# An antibody Fv against an Asgard IclR-type helix-turn-helix protein

Target, an HTH iclR-type domain-containing protein from the Asgard group (possibly a single domain of it): MDEKKEKNNDELSDMLPTEVMERINLGVVGVSLSMYEEGMTLDELAEVTGIKHDSVKKCLNYLINNRMVKQISVKNTYKVVNFKKMLTLLIELGLIFPISEFKKQPKD

Starting Fv: VH: QVQLQQWGAGLLKPSETLSLTCAVYGGSISGNLWSWIRQPPGKGLEWIGEIFSSGKFNYNPSLKSRVTMSVDTSKNQFSLKVSSVTAADTAVYFCARWDRKKSAIDVWGKGTTVTVSS VL: QSVLTQPPSASGTPGQRVSISCSGSSSNYFFNFVWWYQQLPGTAPKLLIFFNKKRPSGVPDRFSGSKSGTSASLAISGLRSEDEADYYCAAVDFSIFGKVFGTGTKVTVL

Antibody residues carry the prefix H: or L: for the heavy or light chain and are numbered sequentially along each chain. Residues without a prefix belong to the target.

In the starting model, the site had two adjoining parts. The light chain covered a largely hydrophobic face, with CDR-L3 against V31, S34, M35, F83, L87 and L90, and CDR-L1 running along the stretch from G94 to P98. The heavy chain met a more polar patch, with CDR-H2 around Y36 and E44 and CDR-H3 at E47, V48 and G50.

All structures and effects here were computed, with each verdict resting on a prediction model's score for the interface and none on an experiment. Each mutant was made from, and compared with, the current lead, meaning the best design up to that point.

## CDR-L3 and the hydrophobic face

The swap L:F97L was predicted to boost binding. The phenylalanine in CDR-L3 had rested against target S34, M35 and F83, and the leucine kept S34 and F83 while letting go of M35. A smaller hydrophobic side chain may have fitted this spot more comfortably, although the contacts alone did not explain the gain. This mutant became the current lead.

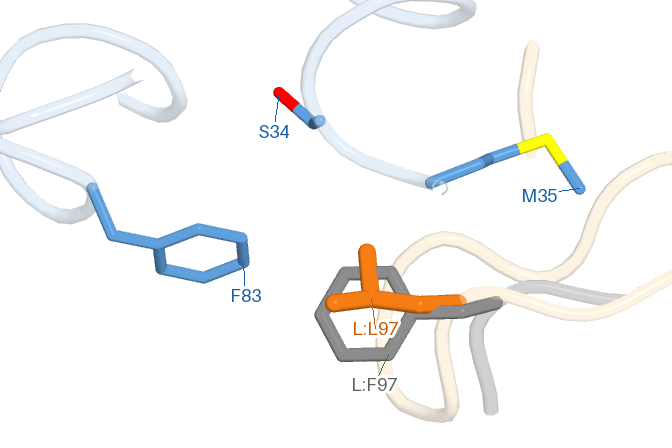
L:F97L beside target S34, M35 and F83, with the old side chain in gray, the new one in orange and the target's residues in blue. Throughout, dashed lines are the polar contacts of just the one model drawn; a bond that most other predictions lack is treated as absent in the text.

With L:F94R, computed binding went down sharply. L:F94 had sat in the middle of the hydrophobic face, among target V31, S34, F83, L87, L90 and I96. With arginine there, the antibody could not be placed reliably on the target. The likely cause was a charge pushed into surroundings that offered it no partner, and the phenylalanine stayed.

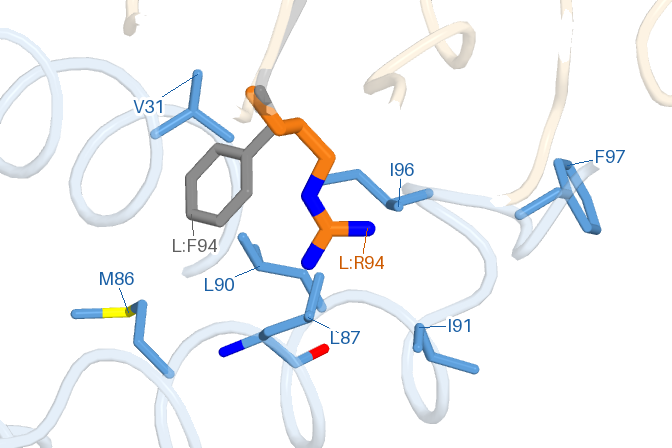
L:F94R, laid onto the earlier design's pose, among target V31, M86, L87, L90, I91, I96 and F97.

The L:G98Y mutant was predicted to bind much more weakly and was dropped. Glycine and tyrosine alike only grazed target M35, so the added ring gained nothing there. Elsewhere, H:E50 stopped packing against Y36, and L:F94 came away from F83. These losses suggested that accommodating the tyrosine disturbed the seating of both chains.

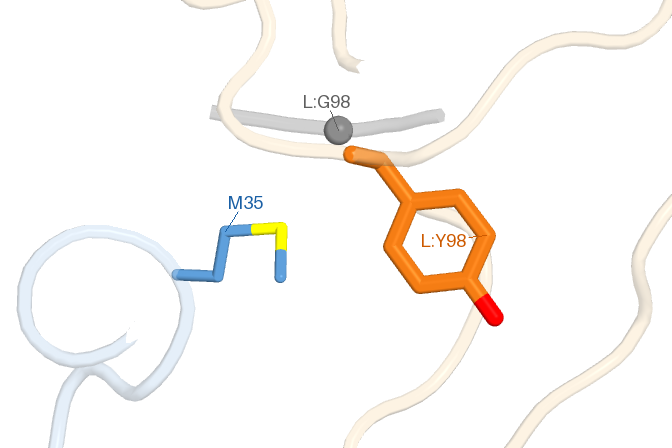
L:G98Y next to target M35.

Made together, L:S26Y and L:V92Y were far inferior by the score, and neither was kept. In CDR-L1, L:S26 had brushed target I99 and S100, and its replacement lay just as lightly on P98. In CDR-L3, L:V92 had scarcely reached V31 and M35, whereas tyrosine pressed against both. The large ring may have crowded that part of the interface, but the loss could not be assigned to either swap alone.

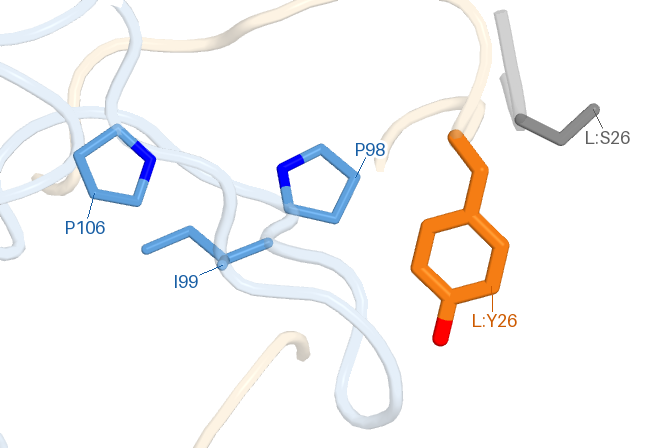
L:S26Y near target P98, I99 and P106.

## The heavy-chain loops and CDR-L1

The mutant carrying H:F52L and H:R100K was predicted to bind more tightly. In CDR-H2, H:F52 had spanned target Y36, M40, E44 and V48, while leucine touched only Y36. In CDR-H3, lysine lay against E47 and G50 as arginine had, but without the salt bridge to E47. New contacts appeared elsewhere, between H:L33 and V48 and between the framework residue L:K67 and target F97. The smaller side chains may have let the Fv settle a little differently, though their separate effects were unknown. Both swaps joined L:F97L in the current lead.

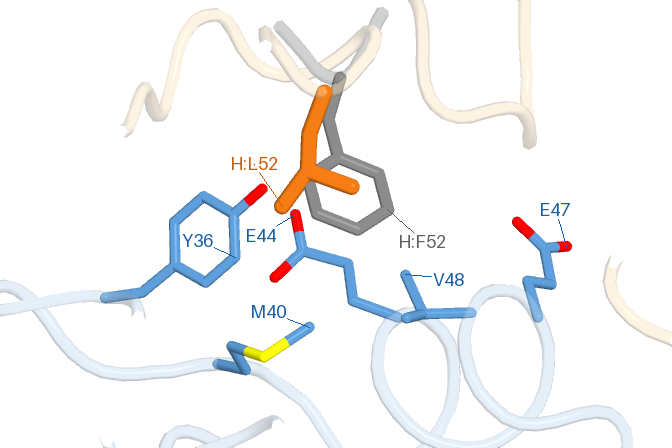
H:F52L with target Y36, M40, E44, E47 and V48.

L:F31G was expected to hurt binding. This CDR-L1 phenylalanine had bridged the target helix bearing G27, V28 and V31 and the loop residue L95. Glycine left only glancing contact with L95 and I96, the pose shifted, and L:F94 lost its hold on V31. The ring therefore seemed both to cover hydrophobic surface and to help position the light chain, and it was retained.

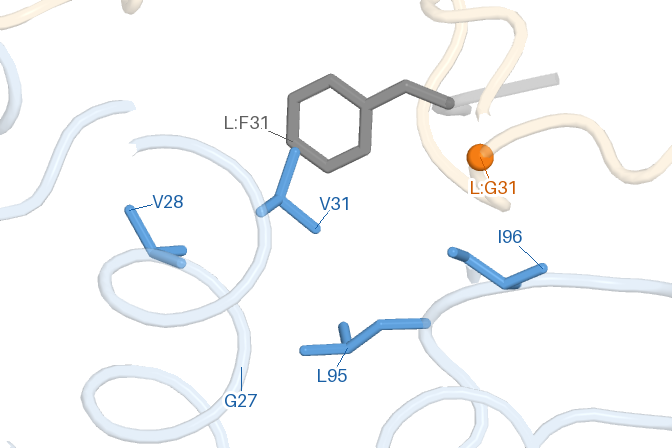
L:F31G with target G27, V28, V31, L95 and I96.

L:S26R left computed binding about where it was. The serine had only skimmed target P98, and the arginine reached out to form a salt bridge with E101. An ion pair at the rim of an interface often gains little, because water already solvates both charges well, and that may have been the case here. The swap was not carried forward.

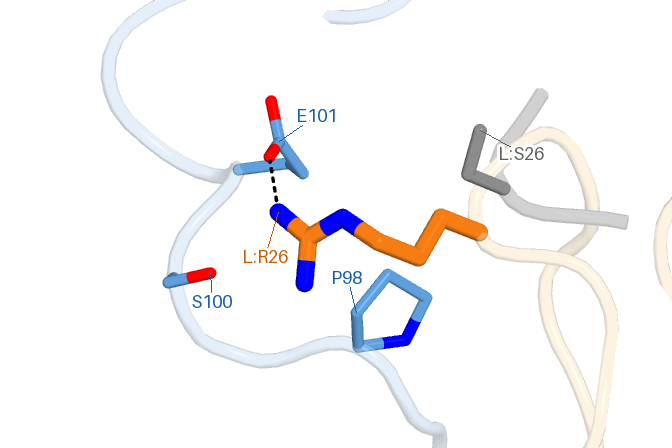
L:S26R near target P98, S100 and E101.

## The light-chain loops around target V31 and S34

L:F94D was predicted to diminish binding greatly. The aromatic ring had nestled among target V31, S34, F83, L87, L90 and I96, and the aspartate mutant gave no dependable binding arrangement. Arginine had fared similarly, so the sign of the charge was probably unimportant. Both swaps replaced a broad nonpolar surface with a group that is costly to take out of water. The current lead was unchanged.

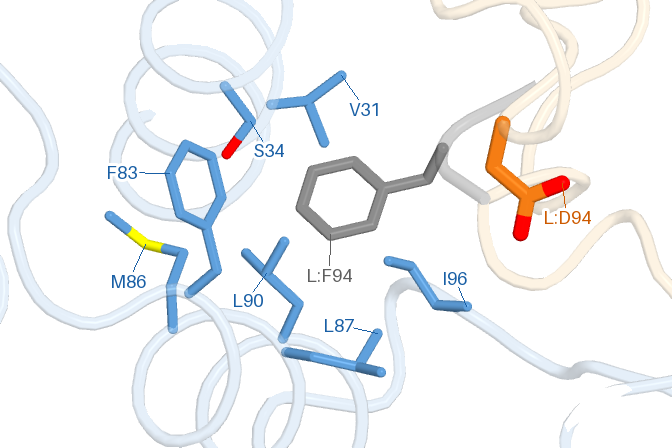
L:F94D among target V31, S34, F83, M86, L87, L90 and I96.

At the same position, L:F94W was about level with the current lead by the score. Tryptophan kept all of the phenylalanine's target partners and also reached M86. This supported the reading that the position needed a large hydrophobic side chain and had room for either ring. The extra reach brought no clear advantage, so phenylalanine remained.

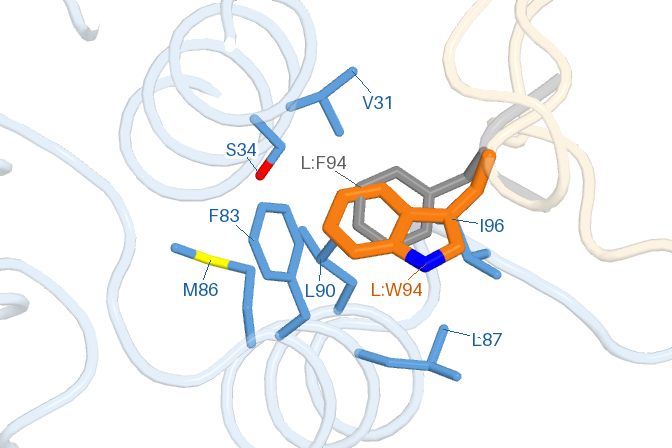
L:F94W among target V31, S34, F83, M86, L87, L90 and I96.

When H:N58L was combined with L:F31M, computed binding went down steeply. H:N58 had hydrogen-bonded to the backbone of target M35 and leaned on Y36, while L:F31 had covered G27, V28, V31 and L95. The mutant's placement was too uncertain for new contacts to be read. A leucine side chain cannot make that hydrogen bond, and methionine lacks a rigid, flat ring, so either swap or both could have been responsible. The pair was discarded.

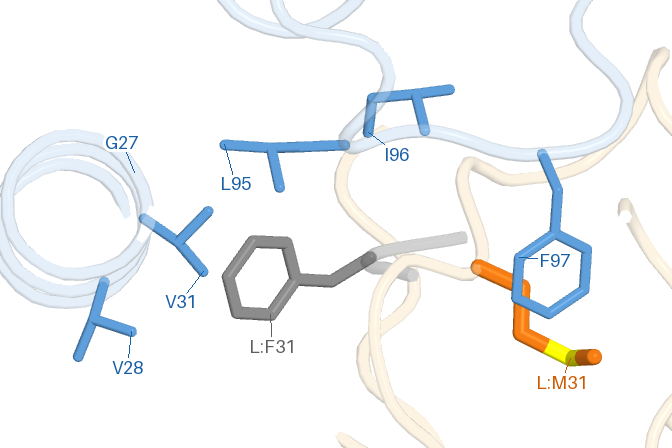
L:F31M, laid onto the earlier design's pose, with target G27, V28, V31, L95, I96 and F97.

L:L97E was expected to hurt badly and was not kept. Glutamate gave up the leucine's contacts with target S34 and F83 and formed a salt bridge with K107, near the target's C-terminus. That pairing apparently could not make up for the loss of nonpolar packing against F83.

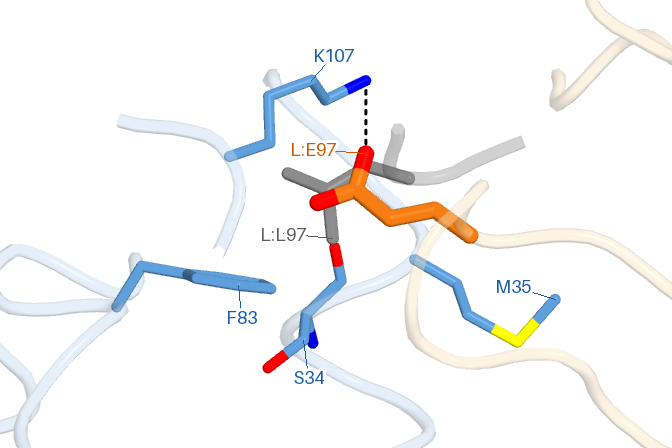
L:L97E with target S34, M35, F83 and K107.

The L:F31R mutant was predicted to bind far more weakly. Phenylalanine had lain across target G27, V28, V31 and L95, but with arginine no trustworthy pose emerged. None of those target residues has a side chain that can balance a charge, which may be why arginine cost more than removing the side chain altogether. The current lead kept L:F31.

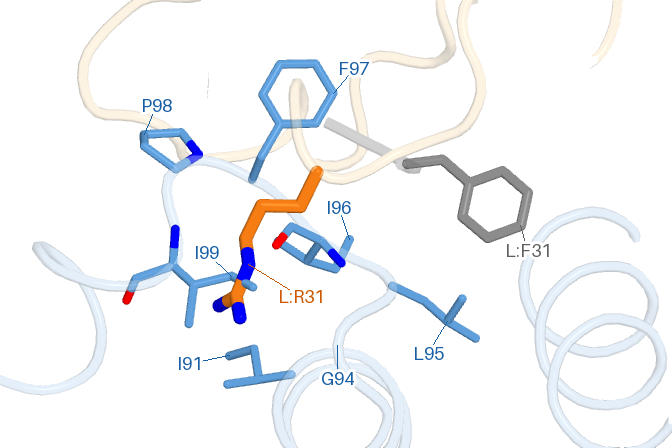
L:F31R, laid onto the earlier design's pose, with target I91 and the stretch from G94 to I99.

L:G98F was expected neither to help nor to hurt, and it was left out. Like glycine, phenylalanine made only marginal contact with target M35, and on the heavy-chain side H:W98 no longer packed against V48. Since this ring was tolerated, bulk alone could not account for the earlier tyrosine result. The tyrosine's hydroxyl may have mattered, although the two swaps were also made in different leads.

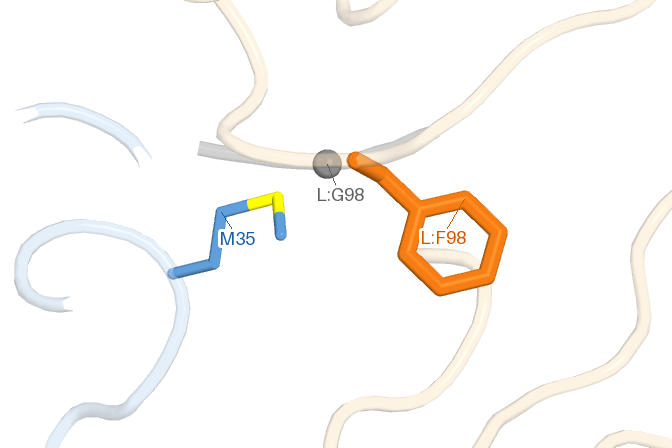
L:G98F next to target M35.

With L:G98A, computed binding was again essentially unchanged. Alanine remained at the fringe of target M35, while L:F30 and L:K67 lost their packing against target F97 at no evident cost. None of the side chains tried in place of L:G98 had engaged the target appreciably, and glycine stayed.

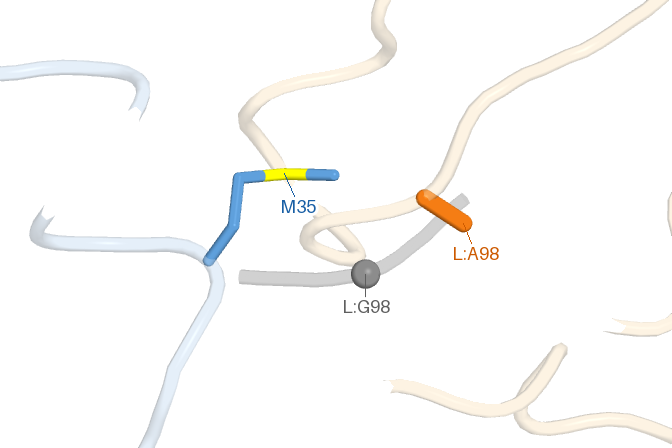
L:G98A next to target M35.

L:L97H was inferior by the score and was set aside. Leucine had rested on target S34 and F83, whereas histidine hydrogen-bonded to the S34 backbone and lay against M35 and F83. The new bond may not have repaid the cost of partly burying a polar ring. Taken with phenylalanine and glutamate, this pointed to a preference for a medium-sized aliphatic side chain.

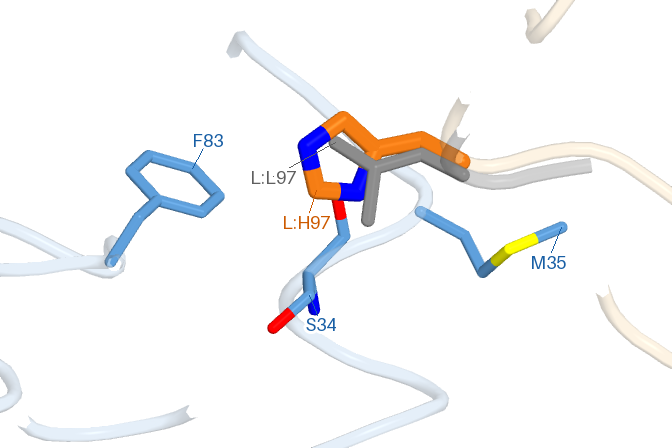
L:L97H with target S34, M35 and F83.

The L:F31Y mutant was predicted to bind about as tightly as the current lead. Tyrosine held on to target V28, V31 and L95 but not G27, and nearby L:F33 lost contact with I24. The aromatic ring appeared to supply what this position needed, with the hydroxyl tolerated but adding nothing. The swap was not adopted.

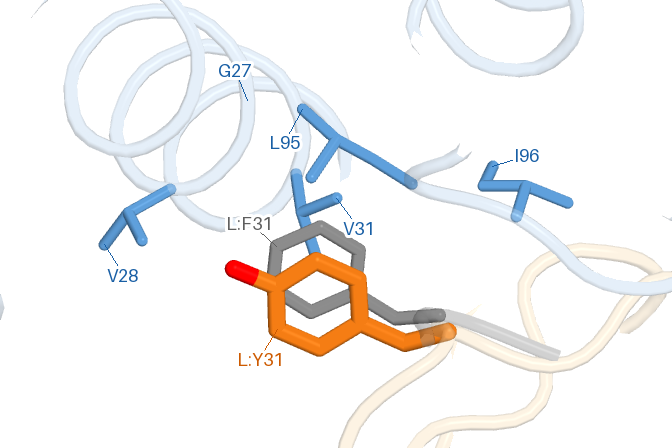
L:F31Y with target G27, V28, V31, L95 and I96.

## The CDR3 loops at target M35 and V48

With L:K99R, computed binding went up. Both lysine and arginine lay against target M35, so this CDR-L3 position kept its charge and its partner. Elsewhere, L:Y29 gained contact with I99, while L:F94 drew away from V31 and I96. The flat guanidinium group may have suited the methionine better, but these mixed changes gave no clear explanation. The swap was carried into the current lead.

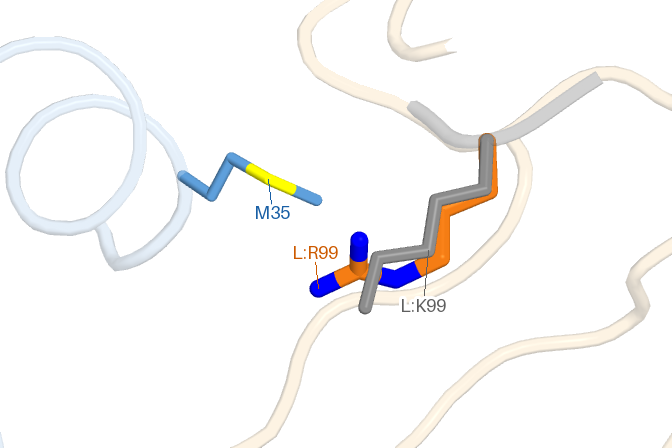
L:K99R next to target M35.

H:S103D was predicted to diminish binding severely and was rejected. The CDR-H3 serine had sat just within reach of target V48 and T49, and aspartate made no consistent contact with the target. H:L33 and H:W98 both came off V48, and the hydrogen bond from H:W98 to the V48 backbone was lost. Gains on the light-chain side, L:Y29 with P98 and L:F94 with V31 and I96, did not compensate. A carboxylate beside the nonpolar V48 probably unsettled this part of the heavy chain's footing.

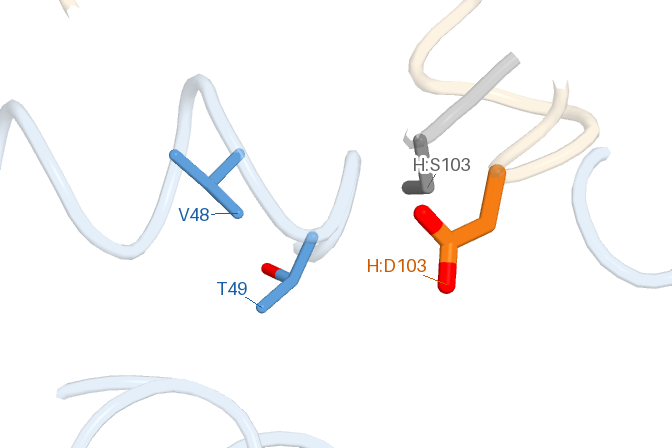
H:S103D near target V48 and T49.

## The interface as a whole

The best design of the series carried H:F52L, H:R100K, L:F97L and L:K99R. It was predicted to bind far more tightly than the starting Fv, and its interface was modelled with confidence.

Final Fv: VH: QVQLQQWGAGLLKPSETLSLTCAVYGGSISGNLWSWIRQPPGKGLEWIGEILSSGKFNYNPSLKSRVTMSVDTSKNQFSLKVSSVTAADTAVYFCARWDKKKSAIDVWGKGTTVTVSS VL: QSVLTQPPSASGTPGQRVSISCSGSSSNYFFNFVWWYQQLPGTAPKLLIFFNKKRPSGVPDRFSGSKSGTSASLAISGLRSEDEADYYCAAVDFSILGRVFGTGTKVTVL

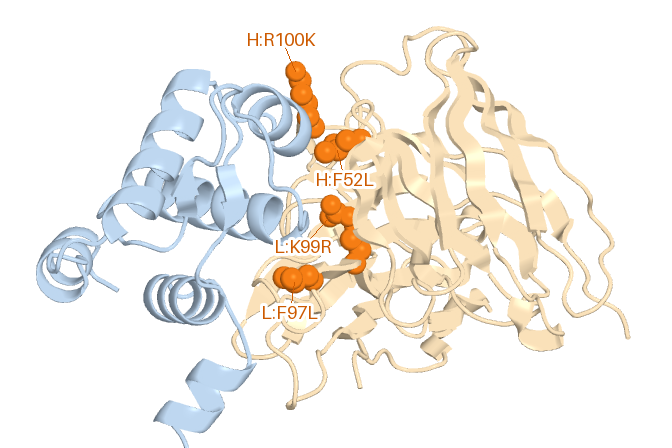
The whole final complex, with the target in pale blue, the antibody in pale orange and the side chains that differ from the start as orange spheres.

On the hydrophobic face, the predictions favored aromatic side chains at two light-chain positions. L:F94, against target S34, M86, L87 and L90 in the final model, could be phenylalanine or tryptophan. L:F31, against V28, V31 and L95, could be phenylalanine or tyrosine. Nearby, leucine was the best residue tried at L:97, facing S34 and F83, and arginine was preferred to lysine at L:99, over M35. CDR-L1 also made backbone hydrogen bonds from L:F30 and L:N32 to target F97 and L95.

On the heavy-chain side, the favored design kept a polar network, with H:E50 bonded to Y36, H:S54 and H:K56 to E44, and H:N58 to the M35 backbone, although none of these was tested alone. H:L33 and H:W98 covered V48, with the small, neutral H:S103 close by. H:L52 and H:K100 were favored as a pair over the larger residues they replaced.

The predictions argued against the charged residues tried at L:31, L:94, L:97 and H:103, and against glycine at L:31, histidine at L:97 and tyrosine at L:98. They also disfavored L:S26Y with L:V92Y, and H:N58L with L:F31M. New salt bridges and hydrogen bonds at the swapped positions brought no computed gain in themselves. Overall, the predictions favored well-fitted nonpolar side chains over the target's hydrophobic face, with the heavy chain's contacts around Y36, E44 and V48 held in place.